A patch that mixes greasy side chains with charged ones poses a chemical problem: a binder must cover the hydrocarbon while leaving nearby charges access to water or a polar partner. The site here, on a DUF4377 domain-containing protein from Robertkochia, was such a patch, with valine, isoleucine and phenylalanine lying among arginines and acidic residues. The binder was a nanobody. Every structure and binding effect described here was predicted by computation, not measured.

Target sequence: MIFTGVVITACEKDDICPPDSGTTAYLKVGFFDIQDREVPKAVPRLRIVGVGKDITVGTFADRSSQTEVALPLKNYDTASEFFLVQDSASDSTGAEIGNIDRLAVNYQTNERFISRGCGYAVTYTLNQVTQNPGGSDPSPWILALEVTESGVEPQDTLHVKIYH

Starting nanobody: QVQLVESGGGLVQAGGSLRLSCTASGRTFSDYEMAWFRQAPGKERDRVSAISYDGSTTWYHDSVKGRFTISRDNAKNTVYLQMNSLKPEDTAVYYCAALLILRDTGGYLKLYWGQGTQVTVSS

Structure prediction before any mutation:
């Protein structure tokens, strides 16, 4: 019966892991109206690409309308930068014709070892978030930003508000 | 962040030659496809030539094919445009650009622009 060591063997006491076990926290960015800063305002046909990557960010559908996105930060690094494209579309040659802005995020990476069975939890502490560093965008769509929470943890809390 | 600085523009008579250079500073130059664009007064900025990140593939607009040669030296973070048999129609501000090709979509972003260098071809 249950002495069939199958159940006892298969019923090894599992580690009880915190909800953030083996996870990496995401930077949560919300989009709001510059003229009414408490009102969410979607970015139409939004495209995001991490600097150093050659594919779009996979946390939302490319060229979709978004009021909030989750962005992956580089583990064990102090900076991540993103290209953010409003009204993304391609011309007949494949060239991006949307408005490309940049978001630079400086931070510390925090790693909490949980256990051999549960792994690590990776979180971040934001130091600075900058729009369009080094200014090469003659007509930016990002008009202002604000860091609302510097602790980037696996909670459903916005860290950055972008006004447009 | 990448900064691009063009040099080598100037005034030249038709039939003459110029060599443009574009030096990149900042992040890794070899990660980008590089291109030359030009903009004549009152016109839109047009792509003239492009070169893949490792230099193995080049592209030329039909109006410059056979006269212009693009090359790159990744050790010097520099891309070149050798312009021969220049015509008055080649008169424009020439811009260096770094491009990001997106392999999931088949498209690309124009990420960084240089300040531009004037090329004037007199008859």
């Amino acid at each position: 019966m249950i002495f069939t060591g199958v159940v006892i063997t298969a019923c090894e006491k599992d580690d009880i892991c915190p909800p953030d076990s083996g996870t990496t926290a995401y930077l949560k960015v919300g989009f709001f109206d510059i003229q009414d800063r408490e009102v969410p305002k979607a970015v139409p046909r939004l495209r995001i690409v991490g600097v150093g990557k050659d594919i779009t960010v996979g946390t939302f559908a490319d060229r979709s309308s978004q009021t909030e996105v989750a962005l992956p930060l580089k583990n064990y690094d102090t900076a991540s930068e993103f290209f953010l494209v409003q009204d993304s579309a391609s011309d007949s040659t494949g060239a991006e014709i949307g408005n490309i802005d940049r978001l630079a995020v400086n931070y510390q990476t925090n790693e909490r070892f949980i256990s051999r069975g549960c792994g690590y939890a990776v979180t971040y502490t934001l130091n600075q978030v900058t729009q369009n560093p080094g200014g090469s965008d003659p007509s930016p769509w990002i008009l202002a930003l604000e860091v609302t929470e510097s602790g980037v943890e696996p909670q459903d809390t916005l860290h950055v508000k972008i006004y447009h | 962040q990448v900064q691009l600085v063009e040099s080598g523009g100037g005034l030249v008579q038709a039939g003459g030659s110029l060599r443009l250079s574009c030096t990149a500073s900042g992040r890794t130059f070899s990660d980008y496809e590089m291109a030359w664009f030009r903009q004549a007064p009152g016109k839109e900025r047009d792509r003239v030539s492009a070169i893949s990140y490792d230099g193995s593939t080049t592209w030329y607009h039909d109006s410059v094919k056979g006269r212009f040669t693009i090359s790159r030296d990744n050790a010097k973070n520099t891309v070149y445009l050798q312009m021969n048999s220049l015509k008055p129609e080649d008169t424009a501000v020439y811009y260096c650009a770094a491009l990001l090709i997106l392999r999931d979509t088949g498209g690309y972003l124009k990420l960084y622009w240089g300040q531009g260098t004037q090329v004037t071809v007199s008859s």

Residues are numbered sequentially along each chain, without an antibody numbering scheme. The starting interface relied on the nanobody's CDR3 loop, whose leucines lay against the target while the backbone of Arg103 and Tyr108 hydrogen-bonded to the target's backbone. Each mutant was made from, and compared with, the best design so far, called the baseline.

The first mutation, L100Y, replaced a CDR3 leucine that rested against the target's Asp54 and Phe83. The result was a predicted loss. The mutant could not be placed on the target with confidence, so its contacts were unknown, but a rigid ring may have fitted poorly where a branched chain had sat.

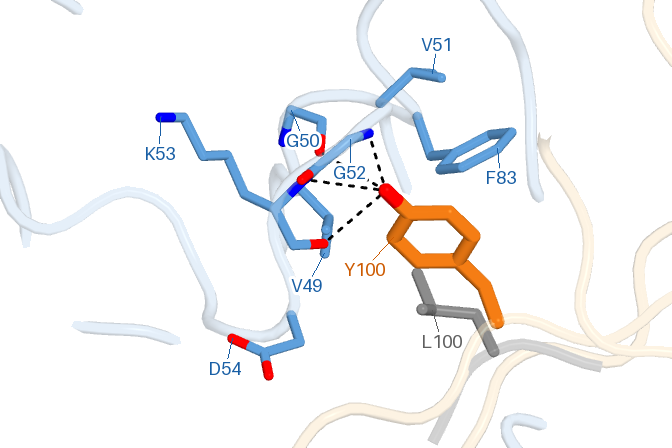
L100Y near target Val49, Asp54 and Phe83, with the old side chain gray, the new one orange and target residues blue. Only one of the repeated predictions is pictured each time, with dashes for its possible hydrogen bonds; only those that persist from model to model count as bonds in the text.

G107R put a long, positive side chain on a CDR3 glycine that only grazed the target's Gly94. A large loss was predicted, and no reliable pose emerged. Since the site already carried Arg47 and Arg63, charge repulsion was a plausible cause.

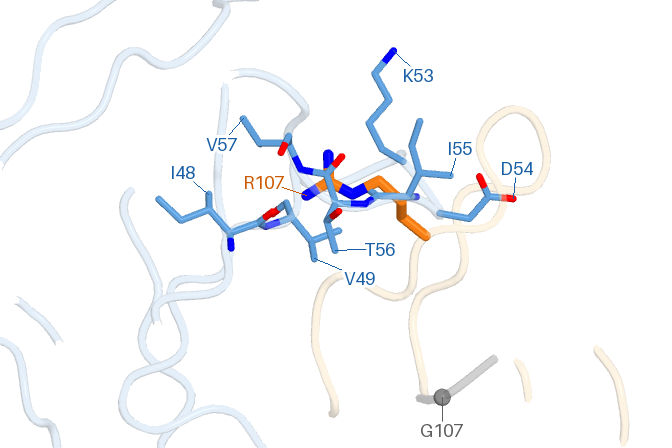
G107R overlaid on the baseline pose, with target Val49, Asp54 and Ile55.

L100F returned to the leucine beside target Asp54 and Phe83, this time with a ring lacking the hydroxyl. It gave a large predicted loss and an uncertain placement. Phenylalanine is thoroughly hydrophobic, so shape was the likelier problem for both aromatics.

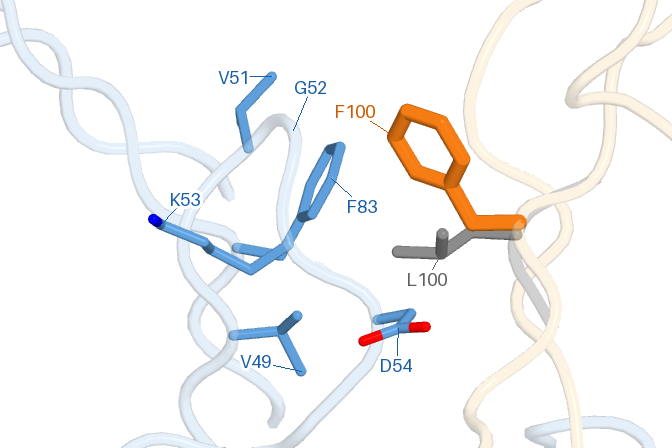
L100F with target Val49, Asp54 and Phe83.

Asp104 in CDR3 lay against the target's Ile55 and hydrogen-bonded to Thr56, including its backbone. Changing it to phenylalanine, D104F, brought a large predicted loss, with no trustworthy model of the complex. The ring could not take over those hydrogen bonds, which probably mattered more than any added hydrophobic surface.

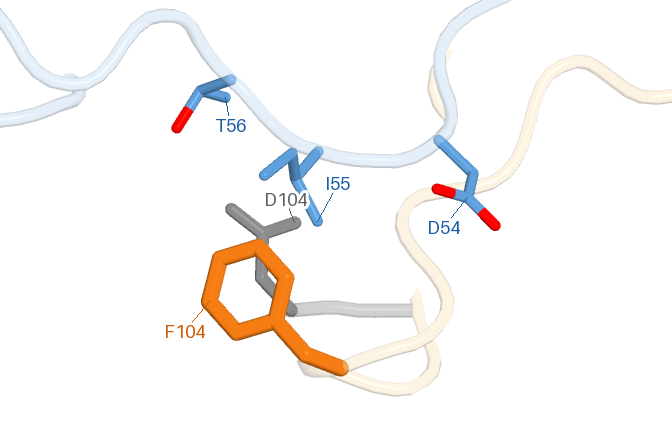
D104F with target Asp54, Ile55 and Thr56.

L102R altered the CDR3 leucine that touched the target's Arg47, Val49 and Asp54. The predicted loss was large and the binding mode unresolved. Arginine might have paired with Asp54, but it was probably too long and polar for a spot beside Val49, and Arg47 could have repelled it.

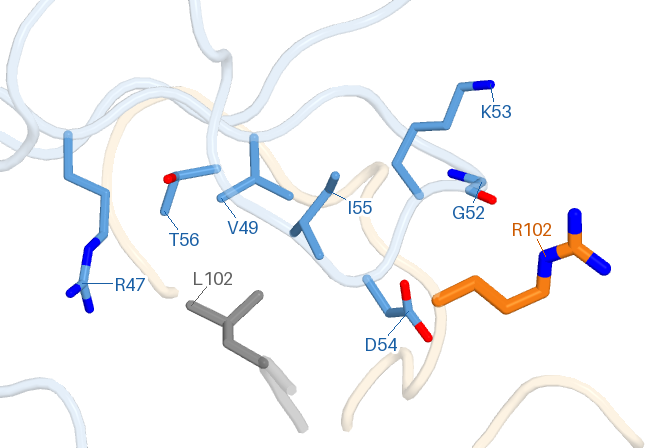
L102R overlaid on the baseline pose, with target Arg47, Val49 and Asp54.

In L111Q, a CDR3 leucine lying on the target's Phe83 became glutamine. This mutant suffered a large predicted loss and had no dependable pose. An amide is costly to strip of water, and a phenyl ring likely offered little in return.

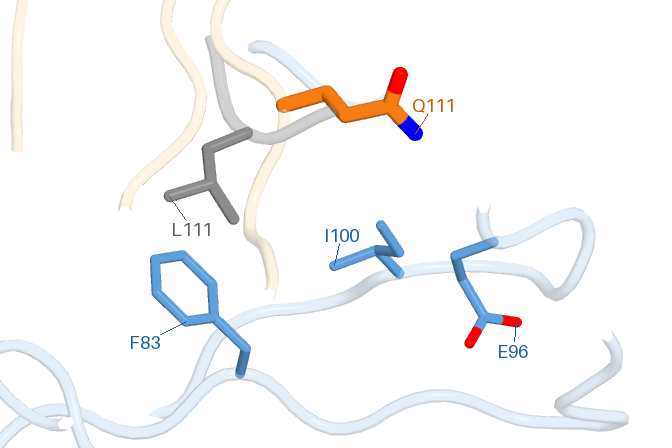
L111Q overlaid on the baseline pose, with target Phe83, Glu96 and Ile100.

D104Y exchanged the aspartate that met target Ile55 and Thr56 for an aromatic residue able to hydrogen-bond. A large predicted loss followed, again without a clear pose. Tyrosine holds its hydroxyl far from the backbone, so it presumably could not stand in for a short carboxylate.

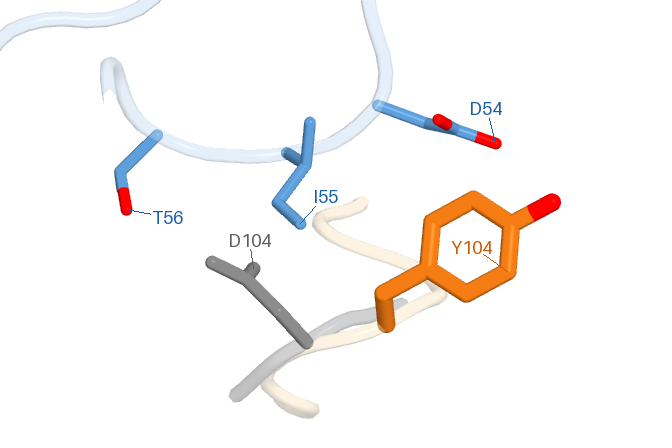
D104Y with target Asp54, Ile55 and Thr56.

L102Y offered an uncharged ring in place of the leucine against target Arg47, Val49 and Asp54. The prediction was a large loss, with the nanobody's position left in doubt. Charge alone therefore could not explain this position's sensitivity, and limited room seemed likely.

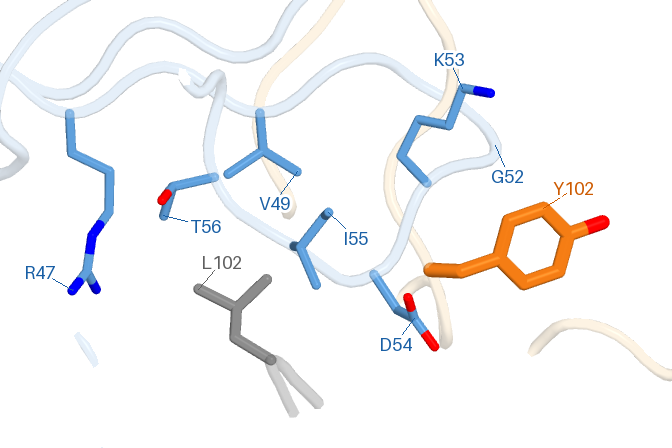
L102Y overlaid on the baseline pose, with target Arg47, Val49 and Asp54.

R27L changed a CDR1 arginine that made only glancing contact with the target's Val51. It produced a predicted gain and became the baseline. Leu27 had no lasting contact of its own. However, the nanobody's Tyr112 gained a hydrogen bond to the target's Arg102, and the nanobody's Leu102 traded contact with Asp54 for Ile55. The benefit appeared indirect, and the contacts did not reveal how it arose.

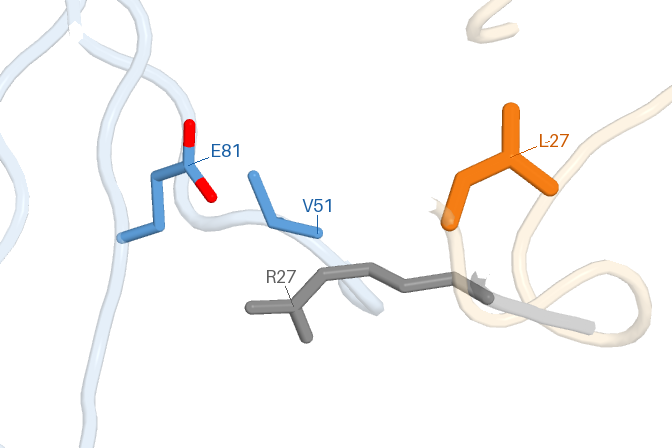
R27L with target Val51 and Glu81.

On this baseline, Leu111 touched the target's Phe83 and Ile100, and L111I swapped it for its isomer. That brought a large predicted loss, and no convincing pose. Isoleucine branches closer to the backbone, so together with the glutamine mutant this suggested a need for leucine's shape as well as its hydrophobicity.

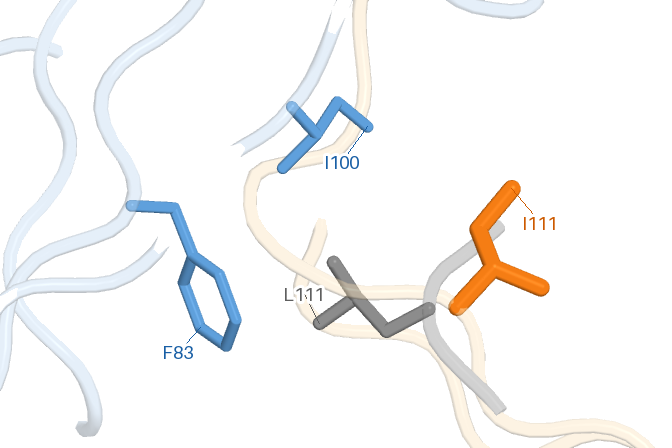
L111I overlaid on the baseline pose, with target Phe83 and Ile100.

L102W put tryptophan where the nanobody's leucine now met target Arg47, Val49 and Ile55. Another large loss was predicted, and the complex could not be modelled reliably. Arginine, tyrosine and tryptophan differ in chemistry but are all bigger than leucine, making crowding the simplest shared explanation.

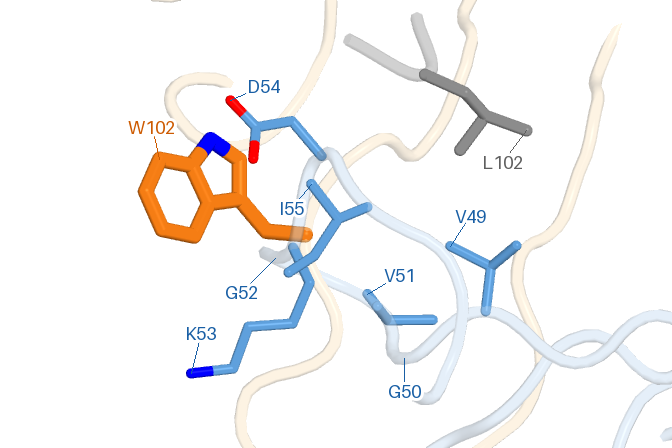
L102W overlaid on the baseline pose, with target Val49, Asp54 and Ile55.

G107N gave a small, neutral amide to the glycine that skimmed target Gly94. The outcome was a predicted loss, even though Asn107 hydrogen-bonded to the target's Arg47, Arg63 and Ser90. Contacts shifted elsewhere: the nanobody's Asp31, Leu100 and Leu102 came away from Gly52, Val49 and Ile55 respectively, while Leu102, Lys110 and Leu111 picked up Asp54, Phe83 and Ala95. Neutral hydrogen bonds may have been too weak to pay for the rearrangement and for displacing water.

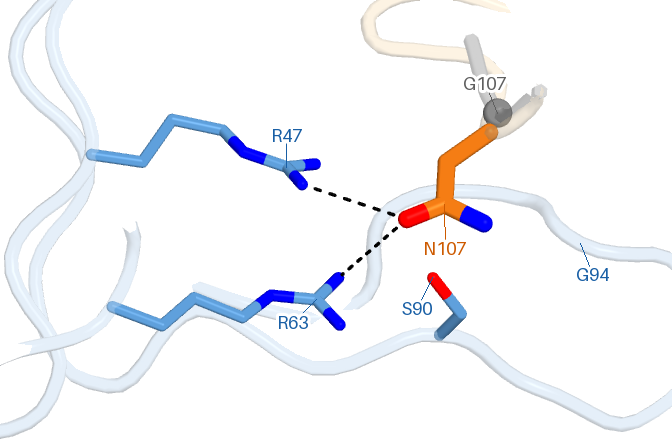
G107N with target Arg47, Arg63, Ser90 and Gly94.

Lys110 in CDR3 just brushed the target's Ala95. Replacing it with leucine, K110L, yielded a predicted gain, and this mutant, which retained R27L, became the baseline. Leu110 made only slight contact with the target's Ile100, and the nanobody's Leu100 lost contact with Val49, so packing did not explain the result. Removing a positive charge near an arginine-bearing site may have helped.

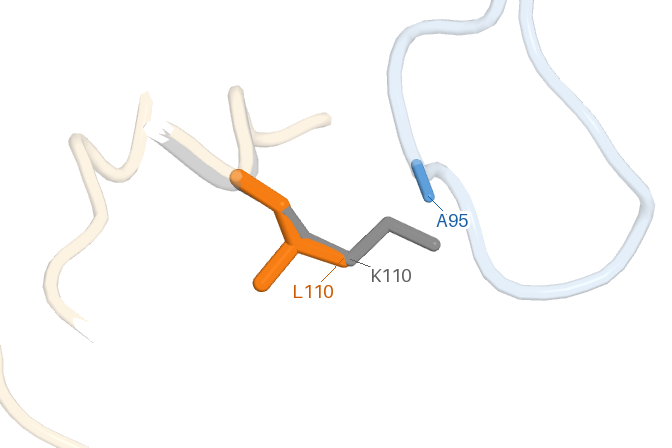
K110L with target Ala95.

D31G removed the side chain of a CDR1 aspartate that leaned on the target's Val51 and Gly52. Predicted binding was essentially unchanged, so the baseline kept Asp31. Gly31 formed a backbone hydrogen bond with Gly52, and the nanobody's Leu100 regained Val49, perhaps offsetting the lost side-chain contact.

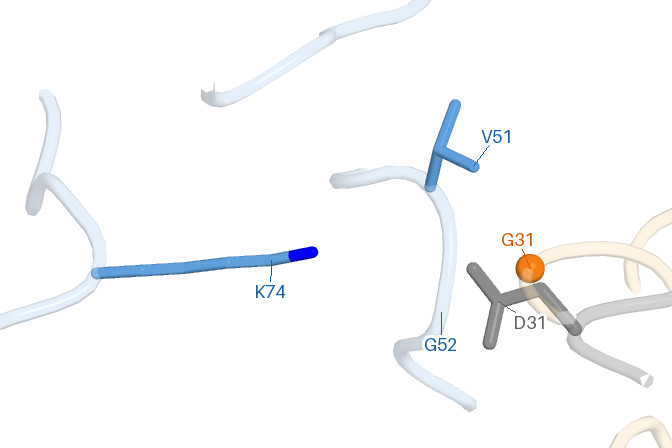
D31G with target Val51, Gly52 and Lys74.

G107D placed a carboxylate on the glycine at the edge of target Gly94. A gain was predicted, and the mutation joined R27L and K110L in the baseline. Asp107 formed salt bridges with the target's Arg47 and Arg63 and a hydrogen bond with Ser90. Asparagine, nearly the same shape, had reached the same partners on an earlier baseline. Charge thus best explained the series: positive gave a large predicted loss, neutral a lesser one, and negative a gain.

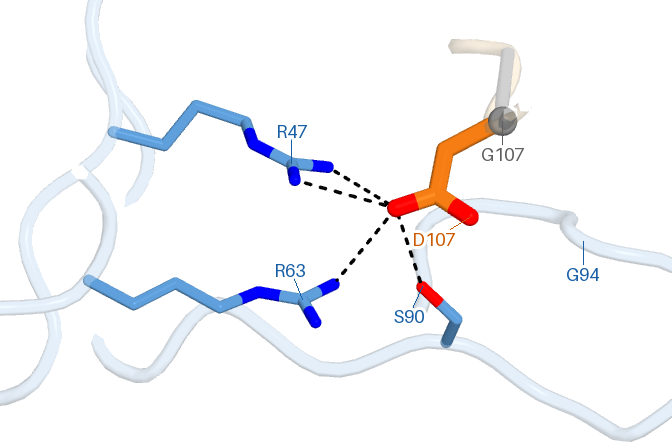
G107D with target Arg47, Arg63, Ser90 and Gly94.

L109Q introduced an amide where a CDR3 leucine nestled against the target's Val49, Glu96 and Ile100. It caused a large predicted loss. Gln109 still touched Glu96 and Ile100 but no longer Val49. The nanobody's Tyr32 also left Val51, while its Leu102 regained Asp54. A polar group probably suited this largely hydrophobic spot poorly, even with a glutamate nearby.

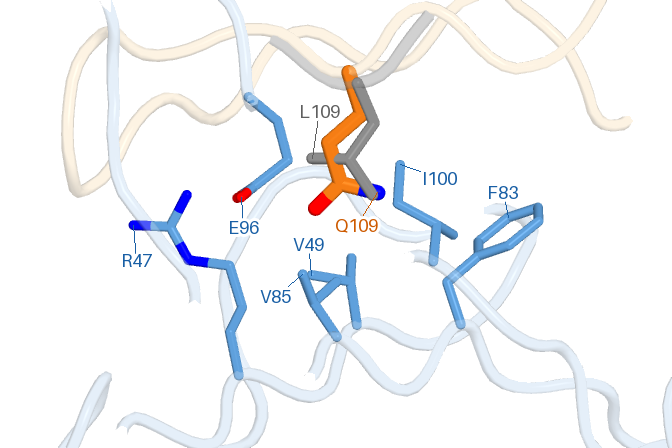
L109Q with target Val49, Phe83, Glu96 and Ile100.

The best design overall carried R27L, G107D and K110L. It showed a large predicted gain over the start, with a confidently modelled interface.

Final nanobody: QVQLVESGGGLVQAGGSLRLSCTASGLTFSDYEMAWFRQAPGKERDRVSAISYDGSTTWYHDSVKGRFTISRDNAKNTVYLQMNSLKPEDTAVYYCAALLILRDTGDYLLLYWGQGTQVTVSS

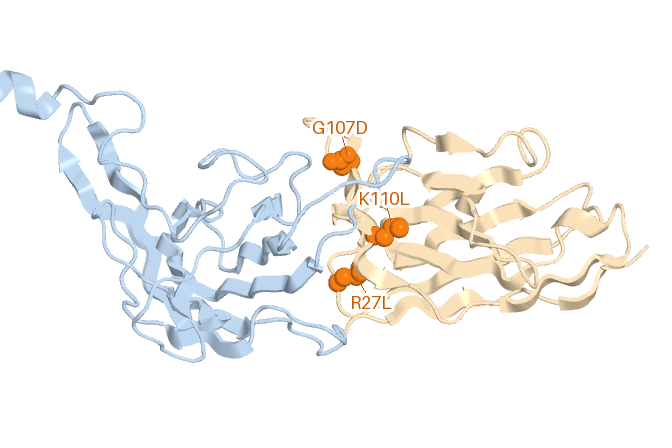
The whole final complex, with the target pale blue, the nanobody pale orange and the side chains that differ from the start as orange spheres.

For this target, the predictions favored a CDR3 that covered the hydrophobic patch with leucines. In the final model, the nanobody's Leu100, Leu109 and Leu111 together covered the target's Val49, Phe83 and Ile100, while its Leu102 lay against Arg47. Beside them, the favored choice was a short, negative side chain at 107 to meet target Arg47, Arg63 and Ser90. The nanobody's Tyr108 hydrogen-bonded to Thr93 and the backbone of Gly94 and Glu96, and its Tyr112 to the target's Arg102, although neither tyrosine was varied. In CDR1, Asp31 and Tyr32 rested on the target's Val51, with glycine tolerated at 31.

At the nanobody's periphery, the predictions preferred leucine to the positive residues at 27 and 110. They disfavored aromatics at 100, larger residues at 102, glutamine at 109 or 111, isoleucine at 111, and arginine or asparagine at 107. Aromatics at 104 were also disfavored, though Asp104 was no longer among the final design's main contacts.